The surface this binder covers is formed mainly by two helices and a short strand of a plasmid stabilization protein from Caulobacter, with greasy side chains lying among charged ones.

Target sequence: MRRIRFSRRAKLDLIGIGDWIAKDRPCAARRFVEALVERTAGLSDNPELGPARPIYGAGIRGLSFPPYIILYRFSDLDVFIERVIHGARLPKNIR

Starting binder: GWRRLLLFFIDVLDGSILSEEEIREEVREGKKEDPEGLREILEKLKRLEGRIPEEQREFYERAIEIIEEVLKER

Folding the sequences together gives this model.
Amino acid sequence: MRRIRFSRRAKLDLIGIGDWIAKDRPCAARRFVEALVERTAGLSDNPELGPARPIYGAGIRGLSFPPYIILYRFSDLDVFIERVIHGARLPKNIR
Amino acid sequence: GWRRLLLFFIDVLDGSILSEEEIREEVREGKKEDPEGLREILEKLKRLEGRIPEEQREFYERAIEIIEEVLKER
Repeated sequence: MRRIRFSRRAKLDLIGIGDWIAKDRPCAARRFVEALVERTAGLSDNPELGPARPIYGAGIRGLSFPPYIILYRFSDLDVFIERVIHGARLPKNIR
Repeated sequence: GWRRLLLFFIDVLDGSILSEEEIREEVREGKKEDPEGLREILEKLKRLEGRIPEEQREFYERAIEIIEEVLKER
């Protein structure tokens, strides 16, 4: 099993997602973002669950949590959650 | 608020929280802000325990125990 690591940018992505939802549905915001985070725990023992997404960078895989994509890479010991982006965004709009 | 509970959840999962004192502080503040949310976090952590690498497991289980202790406090 691999350790799940979140980048600083991924944490900011998650807070931004929660802030967006909370504008209309504050109670739902926490639960949605926590479910997304919980989804990443499955990568610990199945890091290839998300398909390769080379358009986002070499070694990047994407795990779907609609409408978002969890962008990550992995090594023998770790899964690195790099970003959580809206699935409609183009790679040049990421950053 | 919800940001505190979210960041706490992430930090337990990725092993960023390394001290019992940090866990107690975050859990007590989280309980004050959203006790139902803290109970939901506890249930998620328990559900995910089988996905935690061996080197994290002792600390992860300790975090669960501390949450349970604080939820029983007045």

The binder meets this surface chiefly with its first and third helices. Swaps always refer to binder residues, and each variant is built from, and compared with, the best design so far. Every structure and outcome here is computed, and none has been measured.

What happens with R3G in the first helix and S16P in a loop?

Prediction: The variant is expected to be a far weaker binder. Binder R3 forms a salt bridge with target D19, while binder S16 hardly reaches the target. Glycine gives up that charge and proline constrains the backbone. Either could matter, but the variant has no reliable pose to inspect.

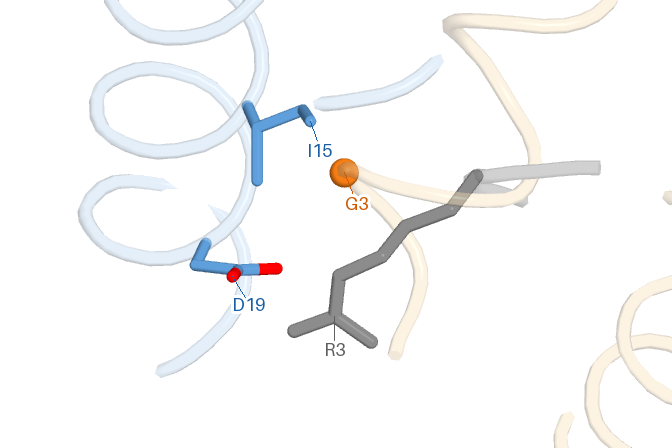
R3G beside target I15 and D19, with the old side chain in gray, the new in orange and target residues in blue. Each close-up shows one of several predicted models, with close polar atoms joined by dashes; only those that persist from model to model count as bonds in the text.

How does the first helix respond to L6F and F9V?

Prediction: It is predicted to bind much more weakly, with no dependable pose. Binder L6 rests against target L14 and V33, and binder F9 against target E34 and V37. Both replacements are hydrophobic, so size and shape probably matter in at least one of these spots.

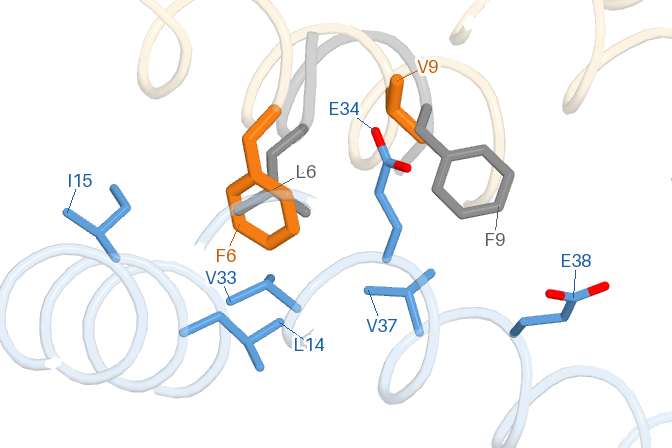
L6F and F9V with target L14, I15, V33, E34, V37 and E38.

What about L6N and F9W at the same positions?

Prediction: This variant is predicted to bind far worse, and its placement is uncertain. Asparagine would bring a polar amide to greasy target L14 and V33, while tryptophan needs more room than phenylalanine beside target V37. Either mismatch could be responsible.

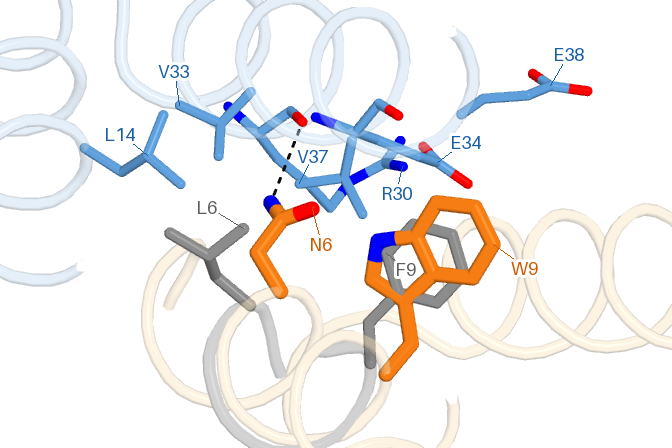
L6N and F9W with target L14, R30, V33, E34, V37 and E38.

What follows from L5M in the first helix and K44P in the third?

Prediction: A much weaker binder is expected. The methionine settles against target R30, V33 and E34, which the leucine scarcely reached. Proline, however, loses the lysine's salt bridge to target E34 and its contact with target E38, and may distort the helix. Binder I10 also leaves target V37.

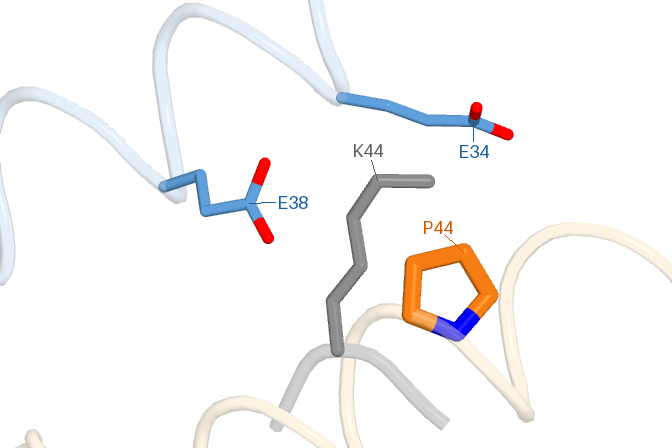
K44P with target E34 and E38.

Do L7R and D11N, both in the first helix, make a difference?

Prediction: The variant is predicted to bind about as well as before. Arginine only grazes target I15, where leucine lay against it, and asparagine replaces the salt bridge to target K11 with a hydrogen bond. These positions seem tolerant, but the starting design remains the best so far.

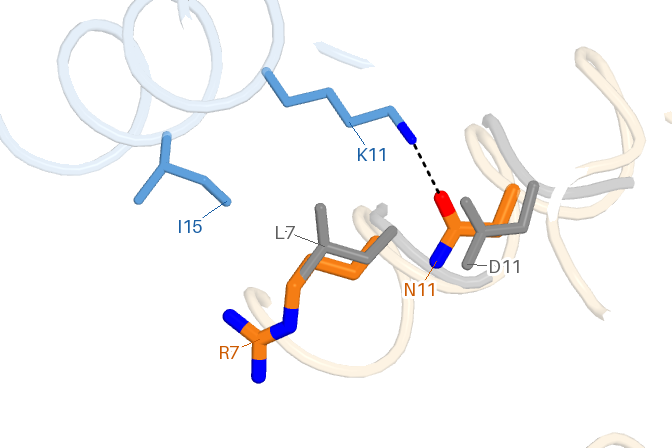
D11N and L7R with target K11 and I15.

How does the binder fare with F9N and D14T?

Prediction: It is predicted to bind far more weakly, and no trustworthy pose emerges. Asparagine removes the ring lying on target E34 and V37. Threonine replaces an aspartate whose residue makes a backbone hydrogen bond with target R3. Lost hydrophobic contact is a plausible cause, though the effects cannot be separated.

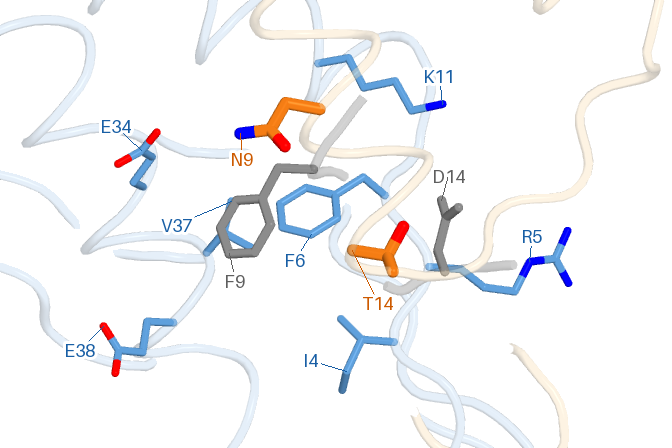
D14T and F9N with target I4, R5, F6, K11, E34, V37 and E38.

What do K44R and R51S do in the third helix?

Prediction: The variant is predicted to bind more tightly, and both swaps are carried forward. Where the lysine paired only with target E34, arginine's broad charged tip bridges target E34 and E38. Serine gives up the salt bridge to target D45 but keeps contact with target A41 and the backbone hydrogen bond with target S44. The added pairing may outweigh that loss.

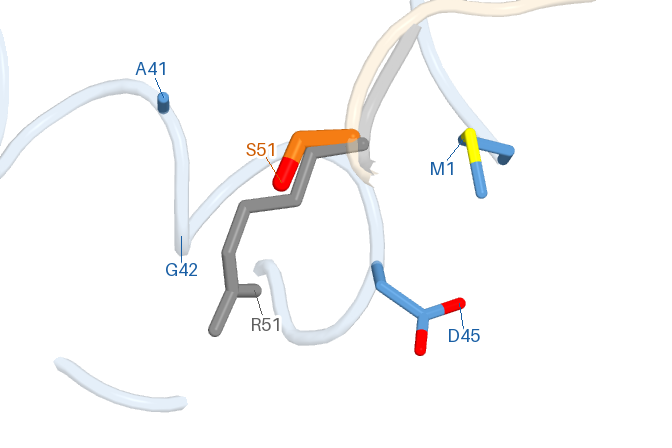
R51S with target M1, A41, G42 and D45.

Suppose R44F goes in, together with Q56F in the fourth helix?

Prediction: The result is expected to be a far weaker binder. Binder F44 lies against target E34, V37 and E38 but cannot form the arginine's salt bridges, and binder F56 touches target R3 just as the glutamine did. Binder I10 also loses target V37. Rings seem a poor trade for charge pairing here.

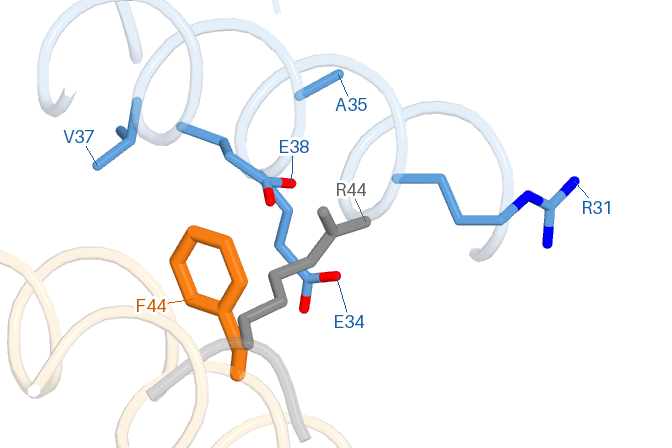
R44F with target R31, E34, A35, V37 and E38.

What comes of the neighboring swaps L13M and D14I?

Prediction: The variant is predicted to bind much worse and cannot be placed with confidence. Binder L13 only brushes target I4 and V37. In the best design so far, binder D14 sits against target R5 and F6 and hydrogen-bonds to the latter's backbone. Isoleucine's side chain cannot make that bond, which may explain the decline.

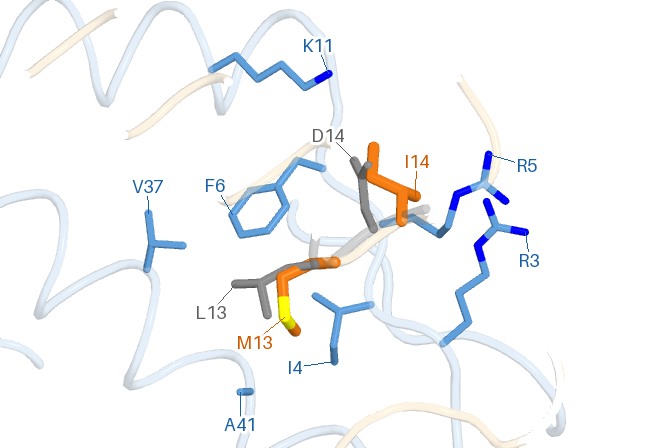
D14I and L13M laid onto the earlier design's pose, with target R3, I4, R5, F6, K11, V37 and A41.

How do E40A and L48K affect the third helix's contribution?

Prediction: Far weaker binding is predicted, without a credible pose. Alanine removes binder E40's salt bridges to target R30 and R31. Lysine puts a charge where binder L48 covers target A41 and the side of E38. Either change could be costly.

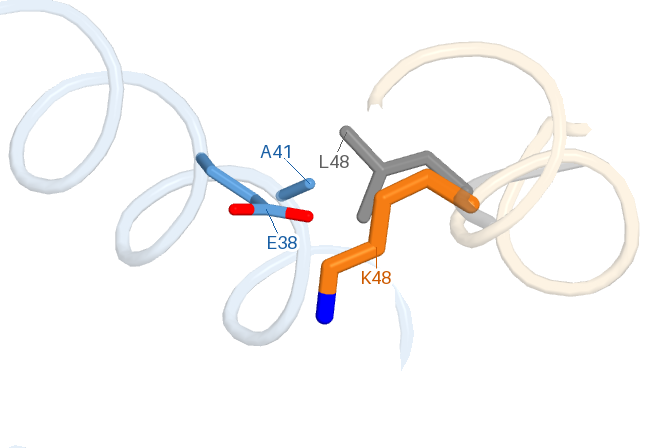
L48K with target E38 and A41.

And if L48E is combined with S51R?

Prediction: This is expected to be a much weaker binder. Arginine restores the salt bridge to target D45 that serine lacks. Glutamate keeps the leucine's contacts but brings negative charge close to target E38, and binder D14 loses its hydrogen bond to target F6. Repulsion is a likely contributor.

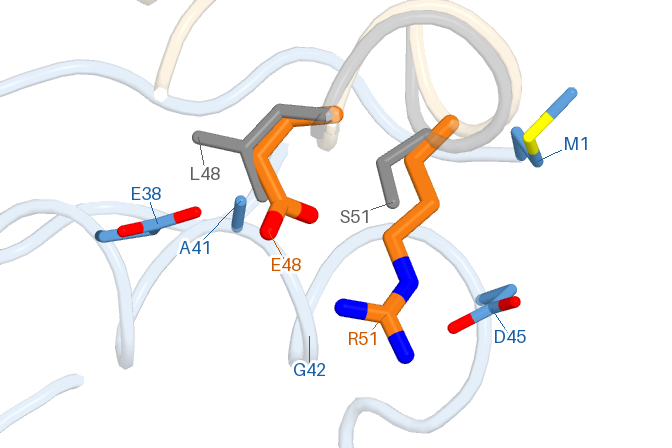
S51R and L48E with target M1, E38, A41, G42 and D45.

What is the effect of D14E with S51K?

Prediction: The variant is predicted to bind better, and it becomes the best design so far. The longer glutamate keeps the aspartate's contacts with target R5 and F6 and also reaches target K11, whose salt bridge with binder D11 disappears. Lysine retains the serine's contacts and adds a salt bridge to target D45. Both offer complementary charge, so the credit cannot be assigned.

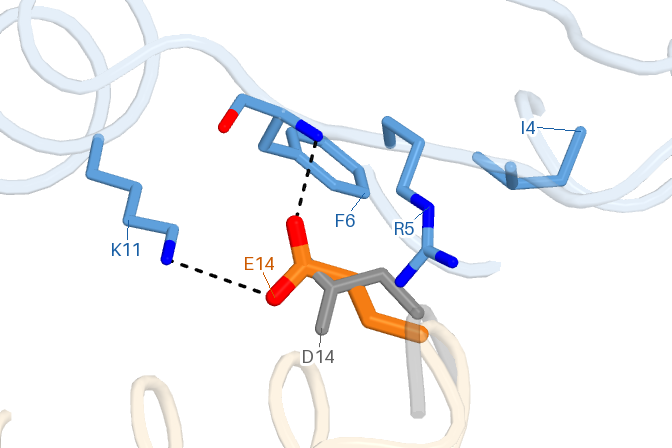
D14E with target I4, R5, F6 and K11.

Where do E14F and K51V take the design?

Prediction: It is predicted to bind far more weakly, with no convincing pose. These hydrophobic side chains cannot supply the glutamate's bonds to target K11 and the F6 backbone, or the lysine's pairing with target D45. Since serine has served at binder position 51, losing that last pairing is unlikely to be the whole explanation.

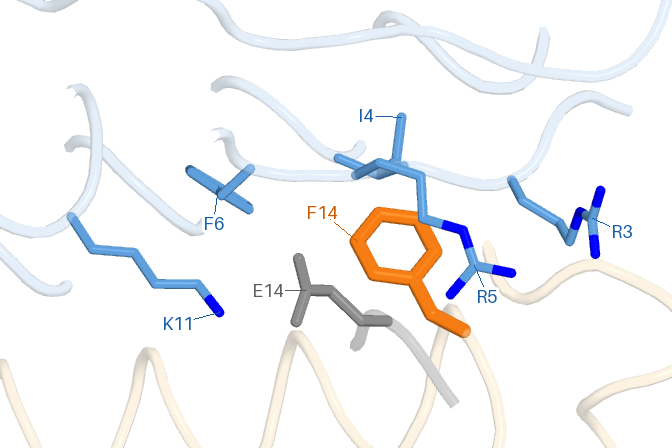
E14F laid onto the earlier design's pose, with target R3, I4, R5, F6 and K11.

What happens when the third helix takes G37D and I41H?

Prediction: The variant is predicted to bind far worse. Aspartate forms a salt bridge with target R30, which glycine barely approached, but binder D34 loses its own bridge to that arginine. Histidine hydrogen-bonds to target E34 in place of the isoleucine's packing. The new bonds may merely displace older contacts, though this does not clearly account for so large a drop.

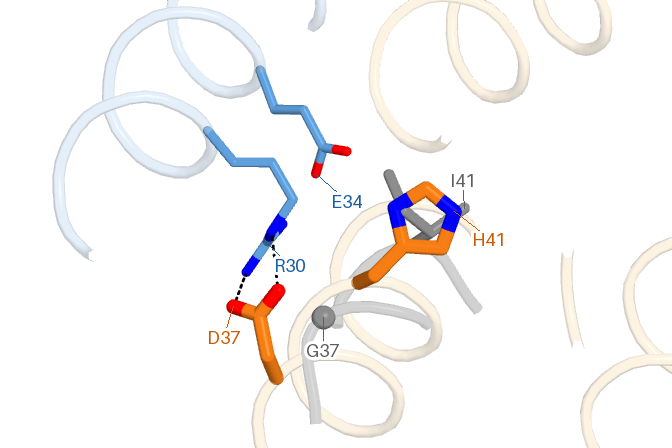
G37D and I41H with target R30 and E34.

How about I41L and G50E in that same helix?

Prediction: A stronger binder is expected, and both swaps are kept. Leucine touches target E34 less than isoleucine did, and glutamate, like glycine, only skims target M1. Elsewhere, binder L6 and L13 settle against target L14 and I4, and binder E40 no longer crowds the like-charged target E34. The swapped residues' own contacts do not explain the gain, but both favor helices and may steady the fold.

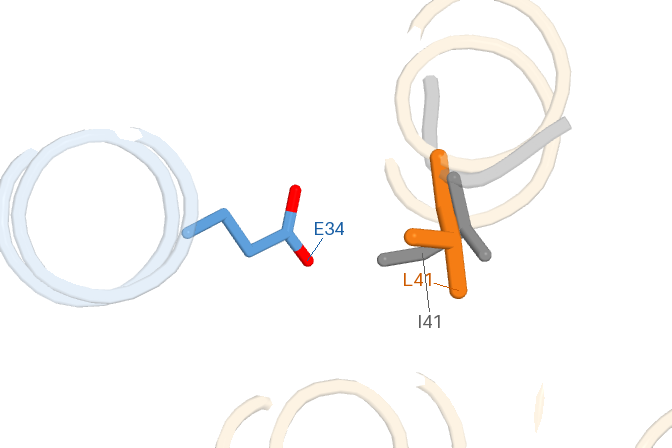
I41L with target E34.

What do E14K and E40D bring?

Prediction: The variant is predicted to bind much more weakly, and its pose is unresolved. Lysine reverses the charge facing target K11, probably turning attraction into repulsion. Aspartate keeps binder E40's charge but has less reach toward target R30 and R31.

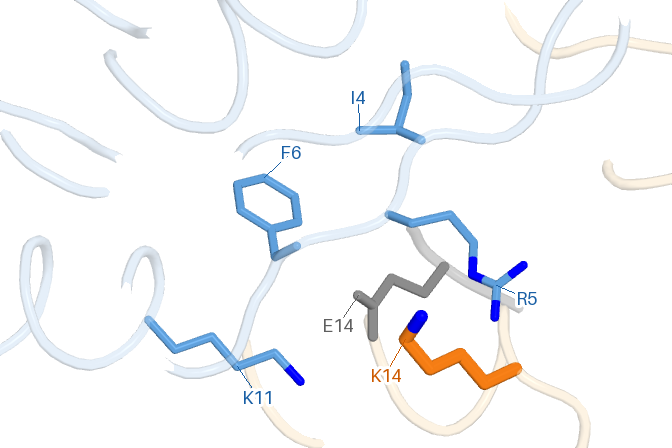
E14K laid onto the earlier design's pose, with target I4, R5, F6 and K11.

The best design overall carries D14E, I41L, K44R, G50E and R51K relative to the start. It is predicted to bind far more tightly, with a confidently modelled interface.

Final binder: GWRRLLLFFIDVLEGSILSEEEIREEVREGKKEDPEGLRELLERLKRLEEKIPEEQREFYERAIEIIEEVLKER

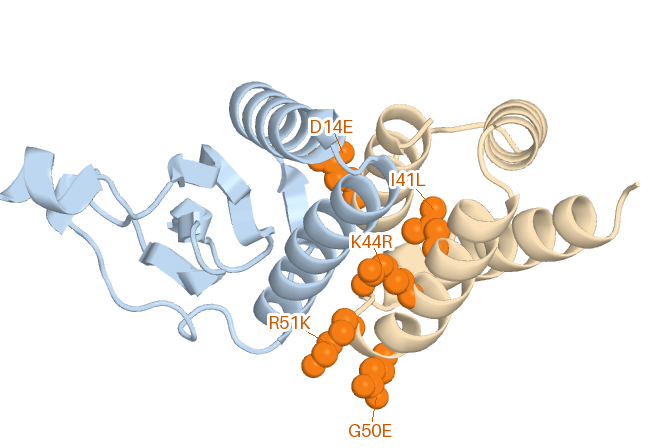
The whole final complex, with the target pale blue, the binder pale orange and side chains that differ from the start as orange spheres.

The predictions favor a well-fitted hydrophobic center on this target. Binder L6, F9 and I10 cover target L14, V33, V37 and F6, while binder L48 covers target A41. Binder W2, never swapped, spreads across target I15, G18, A22 and V33.

Around that center, they favor long side chains of complementary charge. Binder E14 serves target K11 and the F6 backbone, and binder E40 meets target R30 and R31. On the positive side, binder R44 spans target E34 and E38, binder K51 pairs with target D45, and binder R3 with target D19. Binder positions 7 and 11 appear more forgiving.

Because swaps come in pairs, these preferences are inferences. The predictions argue against resizing binder L6 and F9 or making them polar, charging position 48, placing hydrophobic or positive residues at 14, trimming E40, and putting proline or a ring at 44. An added contact is no guarantee of tighter predicted binding when an existing one is given up for it.